Designing a nanobody against a Pseudomonas CI repressor domain

The nanobody covers a patch of the bacteriophage CI repressor helix-turn-helix domain-containing protein from Pseudomonas. This surface comprises a helix near the N-terminus, the loop that follows it, and a later helix and loop.

Target: MNSQLLTPVLARLKLLTGSETDVQLARAMKVSPQTLSSWKVRDSIPYSLCVDLASQHGCSLDWLLLGKQDDSLAVQSQNDWESDMLGRLRELSHTDRQSVQLHIEDKQRIRQLERQLQDLAKRSSAAQ

Starting nanobody: EVQLVESGGGLVQAGGSLRLSCAASGSISNIDIVGWYRQAPGKQRVVVASIDNDGNIFYSNSVKGRFTISRDNAKNTVYLQMNSLKPEDTAVYYCWLMLNYEDGYWGQGTQVTVSS

The predicted pose of the binder on its target:
């Protein structure tokens, strides 16, 4: 069973601890490799350990758990941009806001389809 | 089978800038996360910056606003632009990457020395 929720969290935990492998990560988190393997089987996030490591390393839980941009620098830049964008949206009519929303959804769909094509290309190359 | 080569380190005065490069070679595909670490004398190696394949960036508190990580996928190269350098930034800087969300690989390290 693939661990869709856990896999990227483990990657960021490896980044924080400087671990090259799952065994090294388990050692760094002071758990057995079998415990880490059971998390992968259950797709289970070790939230308590994540809180501890985020506190020790000064990173946000949003980044560690969800992959969202680190809030310290992104908040400064993103708040300015988001505040400007929200102001512009508030000046639009209801109908115009709906049009902008549809355009955003189109762009998101295109990006999703591009990722799916890249994944298919990788599987085709790997199969050869 | 993956090799990472860092470059761009050296001696610089406080307030100065350096740009580190990390070139990846070998059997590299599906790089999910790339990071820069540093190890000051007598201290543990710690992460300073990372970038993932969606463009999400992490910076440690000690370098936020001064360091910028970027990548050039065509060259399989990652950069760390270091501005407003302080003597506290003196360390060996290591490039690190993760393939397929599983295994990480380290470079050999490059020395950065910031004189006051």
């Amino acid at each position: 069973m693939n661990s869709q929720l856990l896999t990227p969290v483990l990657a960021r935990l490896k980044l924080l601890t400087g671990s090259e492998t799952d065994v090294q990560l388990a050692r760094a988190m002071k758990v057995s490799p079998q415990t880490l393997s059971s998390w992968k089987v259950r797709d289970s996030i070790p939230y308590s350990l994540c809180v501890d490591l985020a506190s020790q390393h000064g990173c946000s839980l949003d980044w560690l758990l969800l992959g969202k941009q680190d809030d310290s620098l992104a908040v400064q830049s993103q708040n300015d941009w988001e505040s400007d964008m929200l102001g512009r949206l508030r000046e639009l009519s209801h109908t115009d806001r709906q049009s902008v929303q549809l355009h955003i959804e189109d762009k998101q769909r295109i990006r999703q389809l591009e990722r799916q094509l890249q994944d298919l290309a990788k599987r085709s190359s790997a199969a050869q | 089978e993956v090799q990472l080569v860092e470059s761009g380190g050296g001696l610089v005065q406080a307030g100065g800038s350096l740009r580190l490069s990390c070139a990846a070679s070998g059997s590299i595909s599906n790089i999910d996360i790339v990071g820069w670490y540093r190890q000051a004398p007598g201290k543990q190696r710690v992460v300073v910056a990372s970038i993932d394949n969606d463009g999400n960036i992490f910076y440690s508190n000690s370098v936020k606003g001064r360091f910028t990580i970027s990548r050039d996928n065509a060259k399989n190269t990652v950069y760390l632009q270091m501005n407003s350098l302080k003597p506290e930034d003196t360390a060996v800087y290591y490039c690190w990457l993760m393939l397929n969300y599983e295994d990480g690989y380290w470079g050999q390290g490059t020395q950065v020395t910031v004189s006051s």

Structures and outcomes alike are computed, so every statement about binding is a prediction rather than a measurement. Residues are numbered sequentially along each chain, not by an antibody scheme.

At the start, binder Tyr101, Met98 and Trp96 lie along the target's first helix, from Thr7 to Leu15. Binder Gly104 and Trp106 meet target Glu20, while binder Phe58 rests on target Cys59, Trp63 and Asp70. Edits are always to the binder, and each candidate is made from and compared with the working design, the best so far.

What happens with Ile33Leu in CDR1, Ser50Asn in CDR2 and Gly104Arg in CDR3?

Result: Predicted binding is sharply reduced. Previously, Ile33 sat against target Ala11, Ser50 touched target Leu15, and Gly104 made a backbone-to-backbone hydrogen bond with target Glu20. The candidate cannot be placed reliably, so its contacts are unknown and no single edit can be blamed.

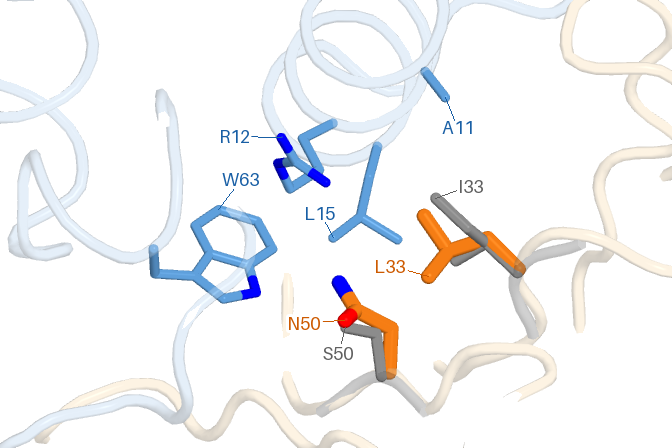
Ile33Leu and Ser50Asn overlaid on the earlier pose near target Ala11, Leu15 and Trp63, with old side chains gray, new ones orange and target residues blue. Dashes in these pictures mark polar contacts in a single prediction; a bond that most other predictions lack is treated as absent in the text.

How does the CDR2 pair Ile57Ala and Phe58Met fare?

Result: Predicted binding is essentially unchanged, and the working design stays. Ala57 trades packing against target Gln69 for a backbone hydrogen bond to it. Met58 keeps target Trp63 but loses Cys59 and Asp70. Elsewhere, binder Ile33 reaches target Leu15, while binder Lys64 loses its salt bridge to Asp70 and Trp106 its hydrogen bond to Glu20. Gains and losses may offset each other.

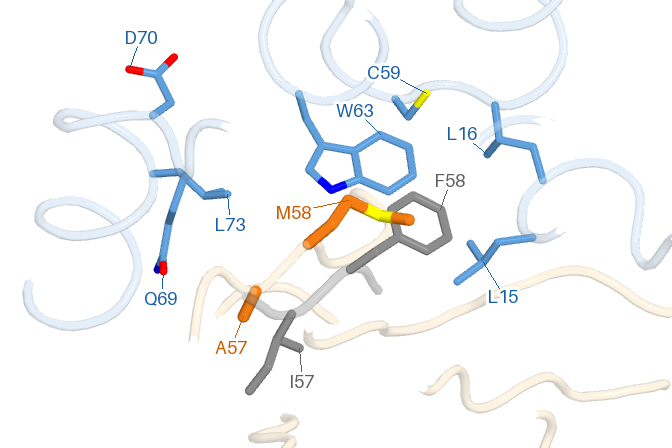
Ile57Ala and Phe58Met beside target Cys59, Trp63, Gln69 and Asp70.

What about Asp103Thr and Gly104Phe, neighbors in CDR3?

Result: The candidate performs about as well in silico and is not kept. Asp103 only grazed the target, and Thr103 makes no lasting contact. Phe104 replaces the backbone bond to target Glu20 with packing on Lys14 and Leu15. Among other shifts, binder Arg45 gains a salt bridge to Glu20 and binder Trp96 loses Lys14, so the new ring may largely substitute for existing contacts.

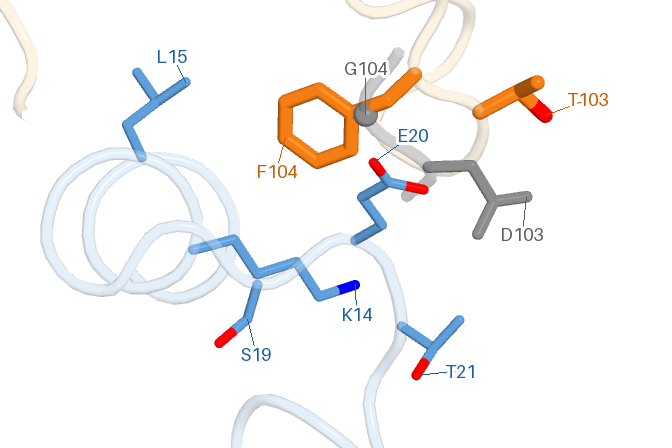
Asp103Thr and Gly104Phe near target Lys14, Leu15 and Glu20.

What follows from Asn30Gln and Ile33Thr in CDR1?

Result: These edits are predicted to impair binding. Asn30 had no stable contact, whereas Ile33 covered target Ala11. Smaller, more polar threonine may suit that nonpolar spot less well, though there is no dependable pose to confirm it.

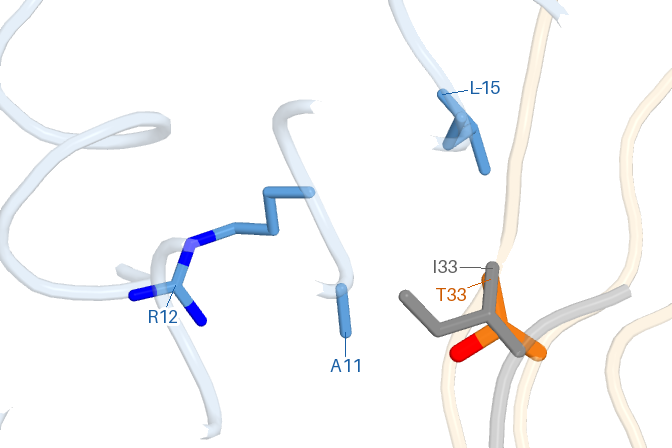
Ile33Thr beside target Ala11, Arg12 and Leu15.

How do Asn30Asp, Tyr101Pro and Gly104Leu perform together?

Result: The candidate underperforms in silico, and its placement is uncertain. Tyr101 had spread its ring across target Thr7, Pro8 and Ala11. Proline has less reach and constrains the CDR3 backbone, a plausible cost that cannot be separated from the other edits.

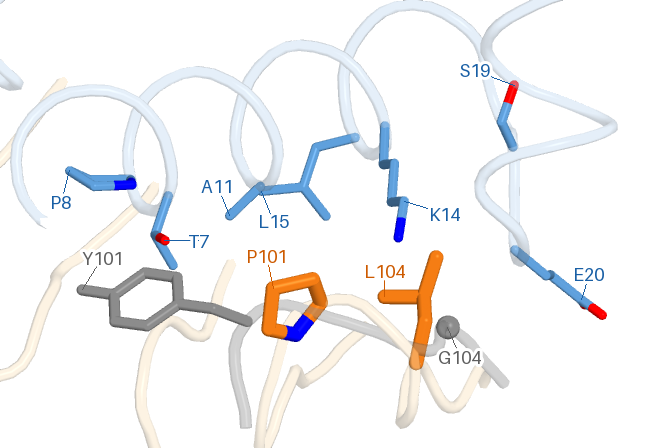
Tyr101Pro and Gly104Leu along target Thr7, Pro8, Ala11, Lys14 and Glu20.

What is the effect of Asn56Gly in CDR2 with Asp103Pro and Gly104Phe?

Result: Predicted binding holds roughly level, so nothing carries forward. Gly56 lacks the side chain that hydrogen-bonded to the backbone of target Gly67, and Pro103 stays clear of the target. Phe104 now leans on target Lys14, Ser19 and Glu20 in place of the backbone bond. This edge of the interface evidently has room for a ring.

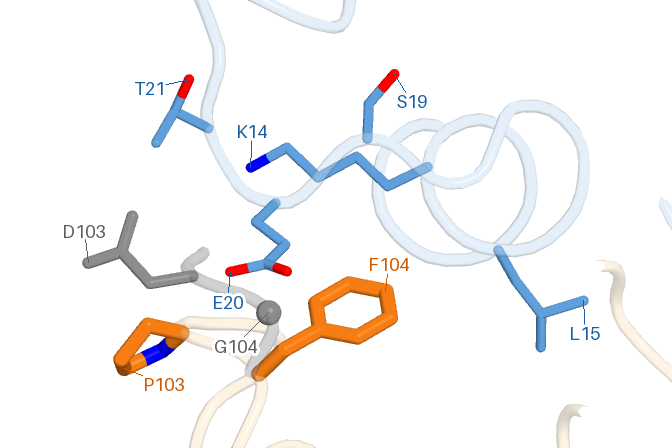
Asp103Pro and Gly104Phe near target Lys14, Ser19 and Glu20.

Where do Asn56Asp, Phe58Tyr and Gly104Glu lead?

Result: Predicted binding is greatly reduced, and no trustworthy pose emerges. Aspartate cannot donate a side-chain hydrogen bond as Asn56 could to target Gly67. Both new acids also occupy positions near acidic target residues, Asp70 and Glu20. Repulsion is a reasonable guess, while the part played by Tyr58 is unknown.

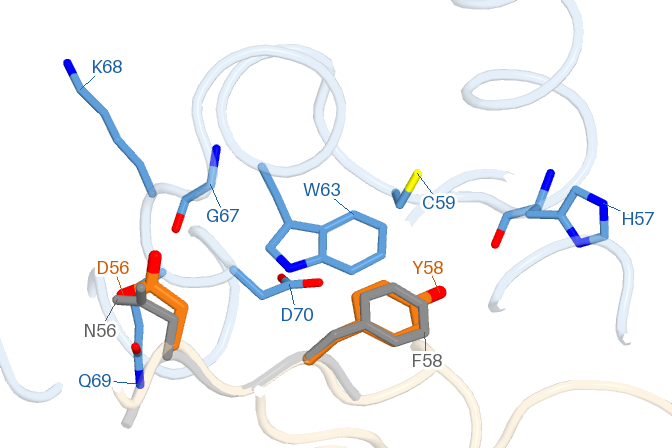
Asn56Asp and Phe58Tyr overlaid on the earlier pose near target Trp63, Gly67 and Asp70.

How does the binder take Gly35Trp in CDR1 and Tyr59Ile in CDR2?

Result: The pair is predicted to impair binding severely. Gly35 only brushed target Leu15, as Tyr59 did target Asp70. Tryptophan at position 35 could crowd the binder residues surrounding Leu15, but without a credible pose this remains an inference.

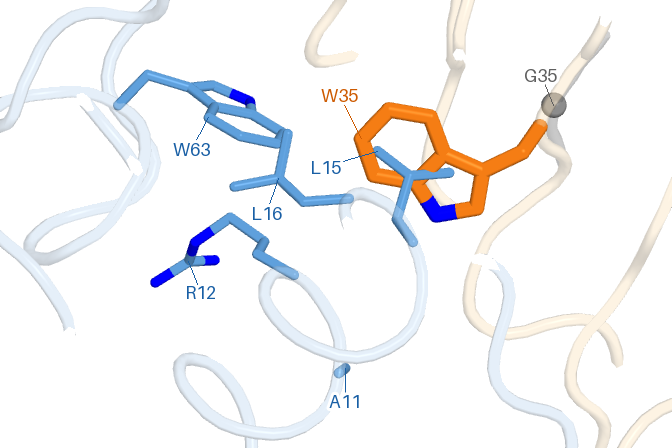
Gly35Trp overlaid on the earlier pose near target Leu15, Leu16 and Trp63.

What comes of Ser50Thr, Tyr59Phe and Tyr101Phe?

Result: In silico, the candidate underperforms the working design. The edits add a methyl group beside target Leu15 and remove hydroxyls near target Asp70 and the Thr7 end of the helix. They are chemically modest, yet the complex is no longer modeled with confidence, and the old contacts do not explain why.

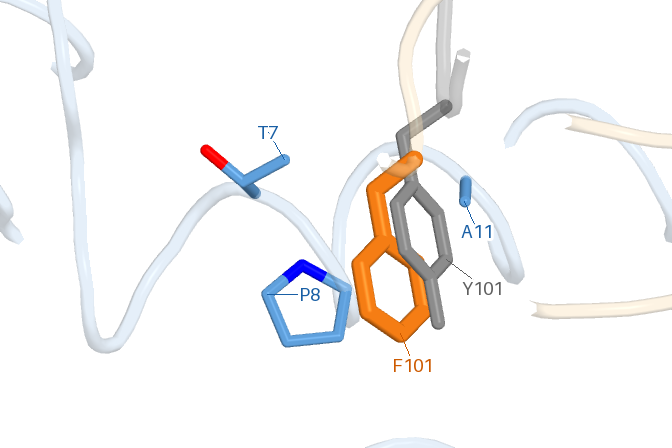
Tyr101Phe beside target Thr7, Pro8 and Ala11.

What do Asn56Tyr, Trp96Met and Asp103Leu bring?

Result: There is no clear change in predicted binding, and the edits are dropped. Tyr56 exchanges a hydrogen bond for packing along target Gly67, Lys68 and Gln69. Met96 only skims target Leu15, where tryptophan covered both Lys14 and Leu15, and Leu103 finds no steady partner. The backbone bonds from binder Glu102 to Lys14 and Gly104 to Glu20 also disappear. Wider CDR2 contact may compensate for these CDR3 losses.

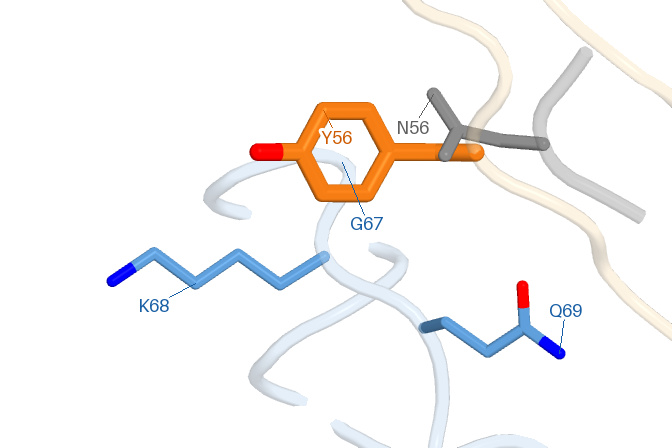
Asn56Tyr beside target Gly67, Lys68 and Gln69.

And Asn56Tyr paired with Phe58Trp?

Result: Predicted binding is again about the same, leaving the working design in place. The pose shifts, with Tyr56 lying against target Trp63, Lys68 and Gln69 and Trp58 retaining only Cys59. Binder Ile33 gains target Leu15, but Lys64 loses its salt bridge. The larger rings seem to redistribute contact without net benefit.

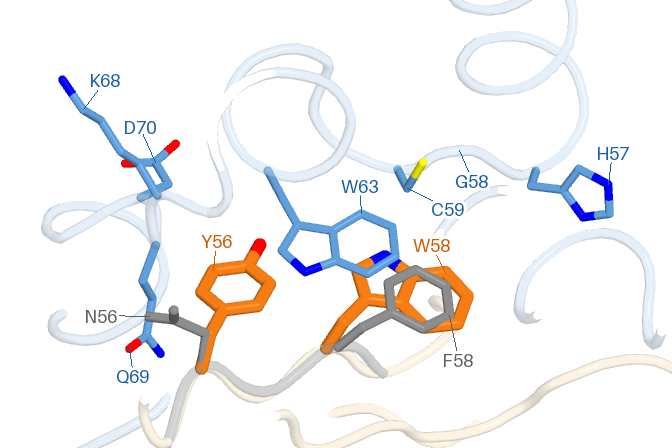
Asn56Tyr and Phe58Trp near target Cys59, Trp63 and Gln69, with the old binder laid onto the new pose.

How does the design respond to Tyr59Asn and Asp103Asn?

Result: Predicted binding is improved, and this becomes the working design. Asn59 gives up a faint contact with target Asp70, while Asn103 grazes target Glu20 and Thr21 instead of Lys14 and Glu20. Binder Ile33 gains target Leu15, and Phe58 loses Asp70. Removing a negative charge near Glu20 might help, but other neutral residues at 103 came with no gain, so the contacts leave this result largely unexplained.

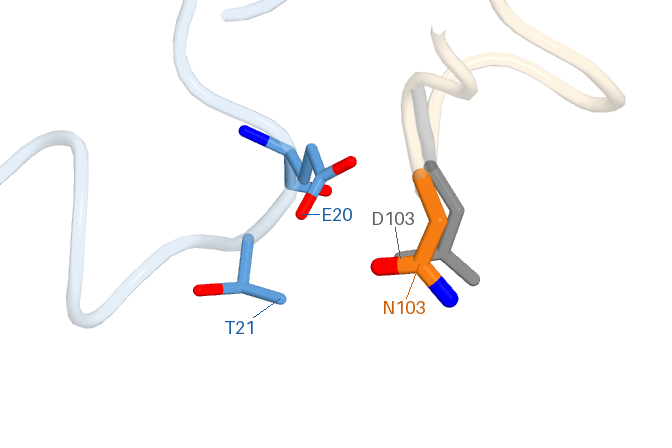
Asp103Asn beside target Glu20 and Thr21.

What happens when Phe58Tyr, Met98Leu and Gly104Ala are added?

Result: The candidate outperforms the working design in silico, and all three edits carry forward. Tyr58 keeps the contacts with target Cys59 and Trp63. Leu98 stays on target Ala11 but releases Lys14. Ala104 preserves the backbone bond to target Glu20 and adds packing against it, a possible source of the gain, though not an isolated one. Tyr58 also appeared in a sharply impaired candidate, which suggests its partners matter.

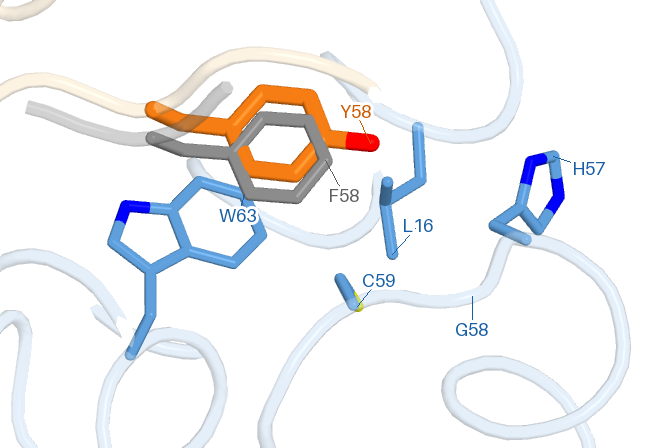
Phe58Tyr beside target Cys59 and Trp63.

What about Ile33Leu with Ser50His and Ile57Tyr?

Result: This combination is predicted to improve binding and becomes the working design. Leu33 covers target Ala11, Arg12 and Leu15, as Ile33 did by this stage, and Tyr57 remains peripheral near Gln69. His50 spans target Leu15 and Trp63, where serine reached only Leu15.

The pose shifts, costing binder Tyr37 and Val47 their packing on Leu15, and Tyr58 no longer holds the target. Binder Trp106 gains a hydrogen bond to the backbone of target Gly18 and another from its own backbone to Glu20. These bonds and the histidine's reach may account for the gain. Leu33, once part of a much poorer candidate, is evidently acceptable here.

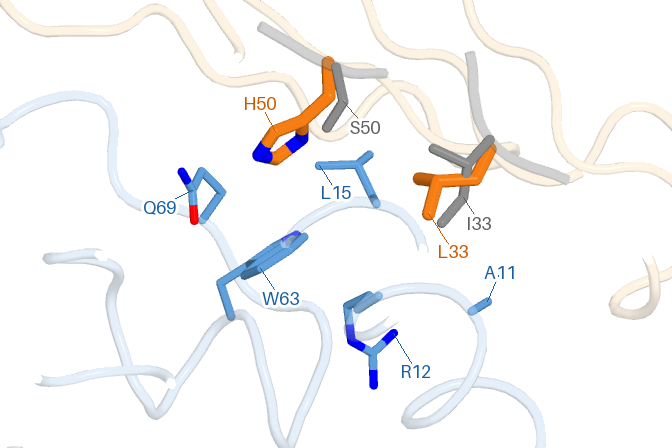
Ile33Leu and Ser50His near target Ala11, Arg12, Leu15 and Trp63.

How do Tyr57Asn, Tyr58Phe and Ala104Val compare?

Result: Predicted binding is heavily reduced, so the working design stands. Tyr57 and Tyr58 had little or no target contact, whereas Ala104 was backbone-bonded to target Glu20. Branched valine might disturb that pairing, but no reliable pose is available. Bulk alone is an inadequate explanation, since phenylalanine was tolerated there earlier.

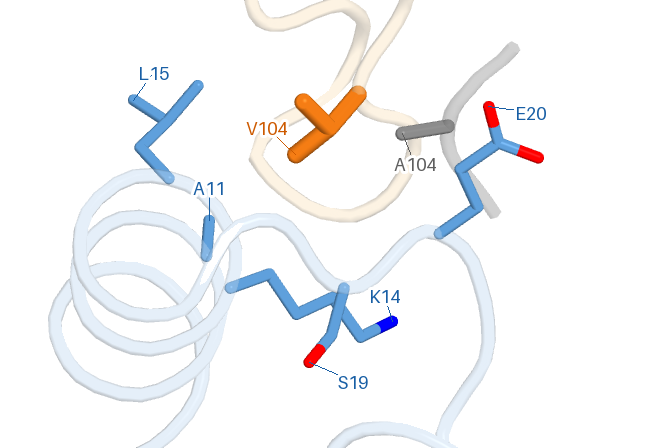
Ala104Val near target Lys14, Ser19 and Glu20.

The best design overall carries Ile33Leu, Ser50His, Ile57Tyr, Phe58Tyr, Tyr59Asn, Met98Leu, Asp103Asn and Gly104Ala. Its predicted binding is greatly improved over the start, although the modeled interface is only moderately confident.

Final nanobody: EVQLVESGGGLVQAGGSLRLSCAASGSISNIDLVGWYRQAPGKQRVVVAHIDNDGNYYNSNSVKGRFTISRDNAKNTVYLQMNSLKPEDTAVYYCWLLLNYENAYWGQGTQVTVSS

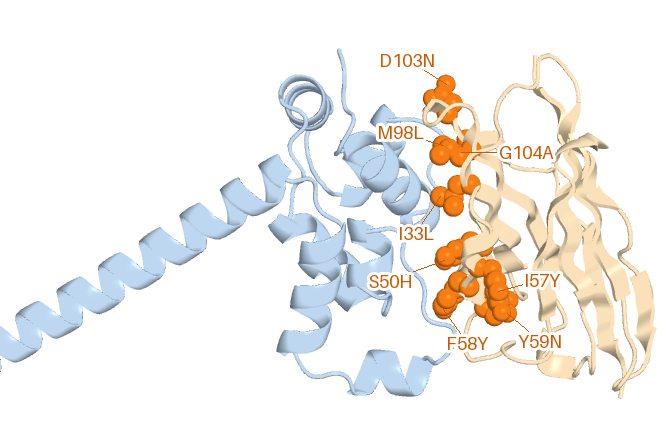
The whole final complex, with the target pale blue, the binder pale orange and side chains that differ from the start as orange spheres.

For this target, the predictions favor nonpolar and aromatic cover along the first helix. Binder Leu33 and Leu98 sit on target Ala11, Tyr101 spans Thr7 to Ala11, Trp96 covers Lys14 and Leu15, and His50 bridges Leu15 and Trp63. They also favor hydrogen bonds to the end of that helix and the next loop: binder Glu102 to target Lys14, Tyr37 to Leu15, Trp96 to Ser19, Trp106 to Gly18 and Glu20, and Ala104 to Glu20. Alanine at 104 and neutral asparagines at 59 and 103 accompany gains, while enlarging 56 and 58 together brings none.

The modeled outcomes argue against acids at 56 and 104, arginine, leucine or valine at 104, tryptophan at 35, threonine at 33, asparagine or threonine at 50, and replacing Tyr101. Each was tried alongside other edits, so these are cautions about combinations rather than rules for single residues.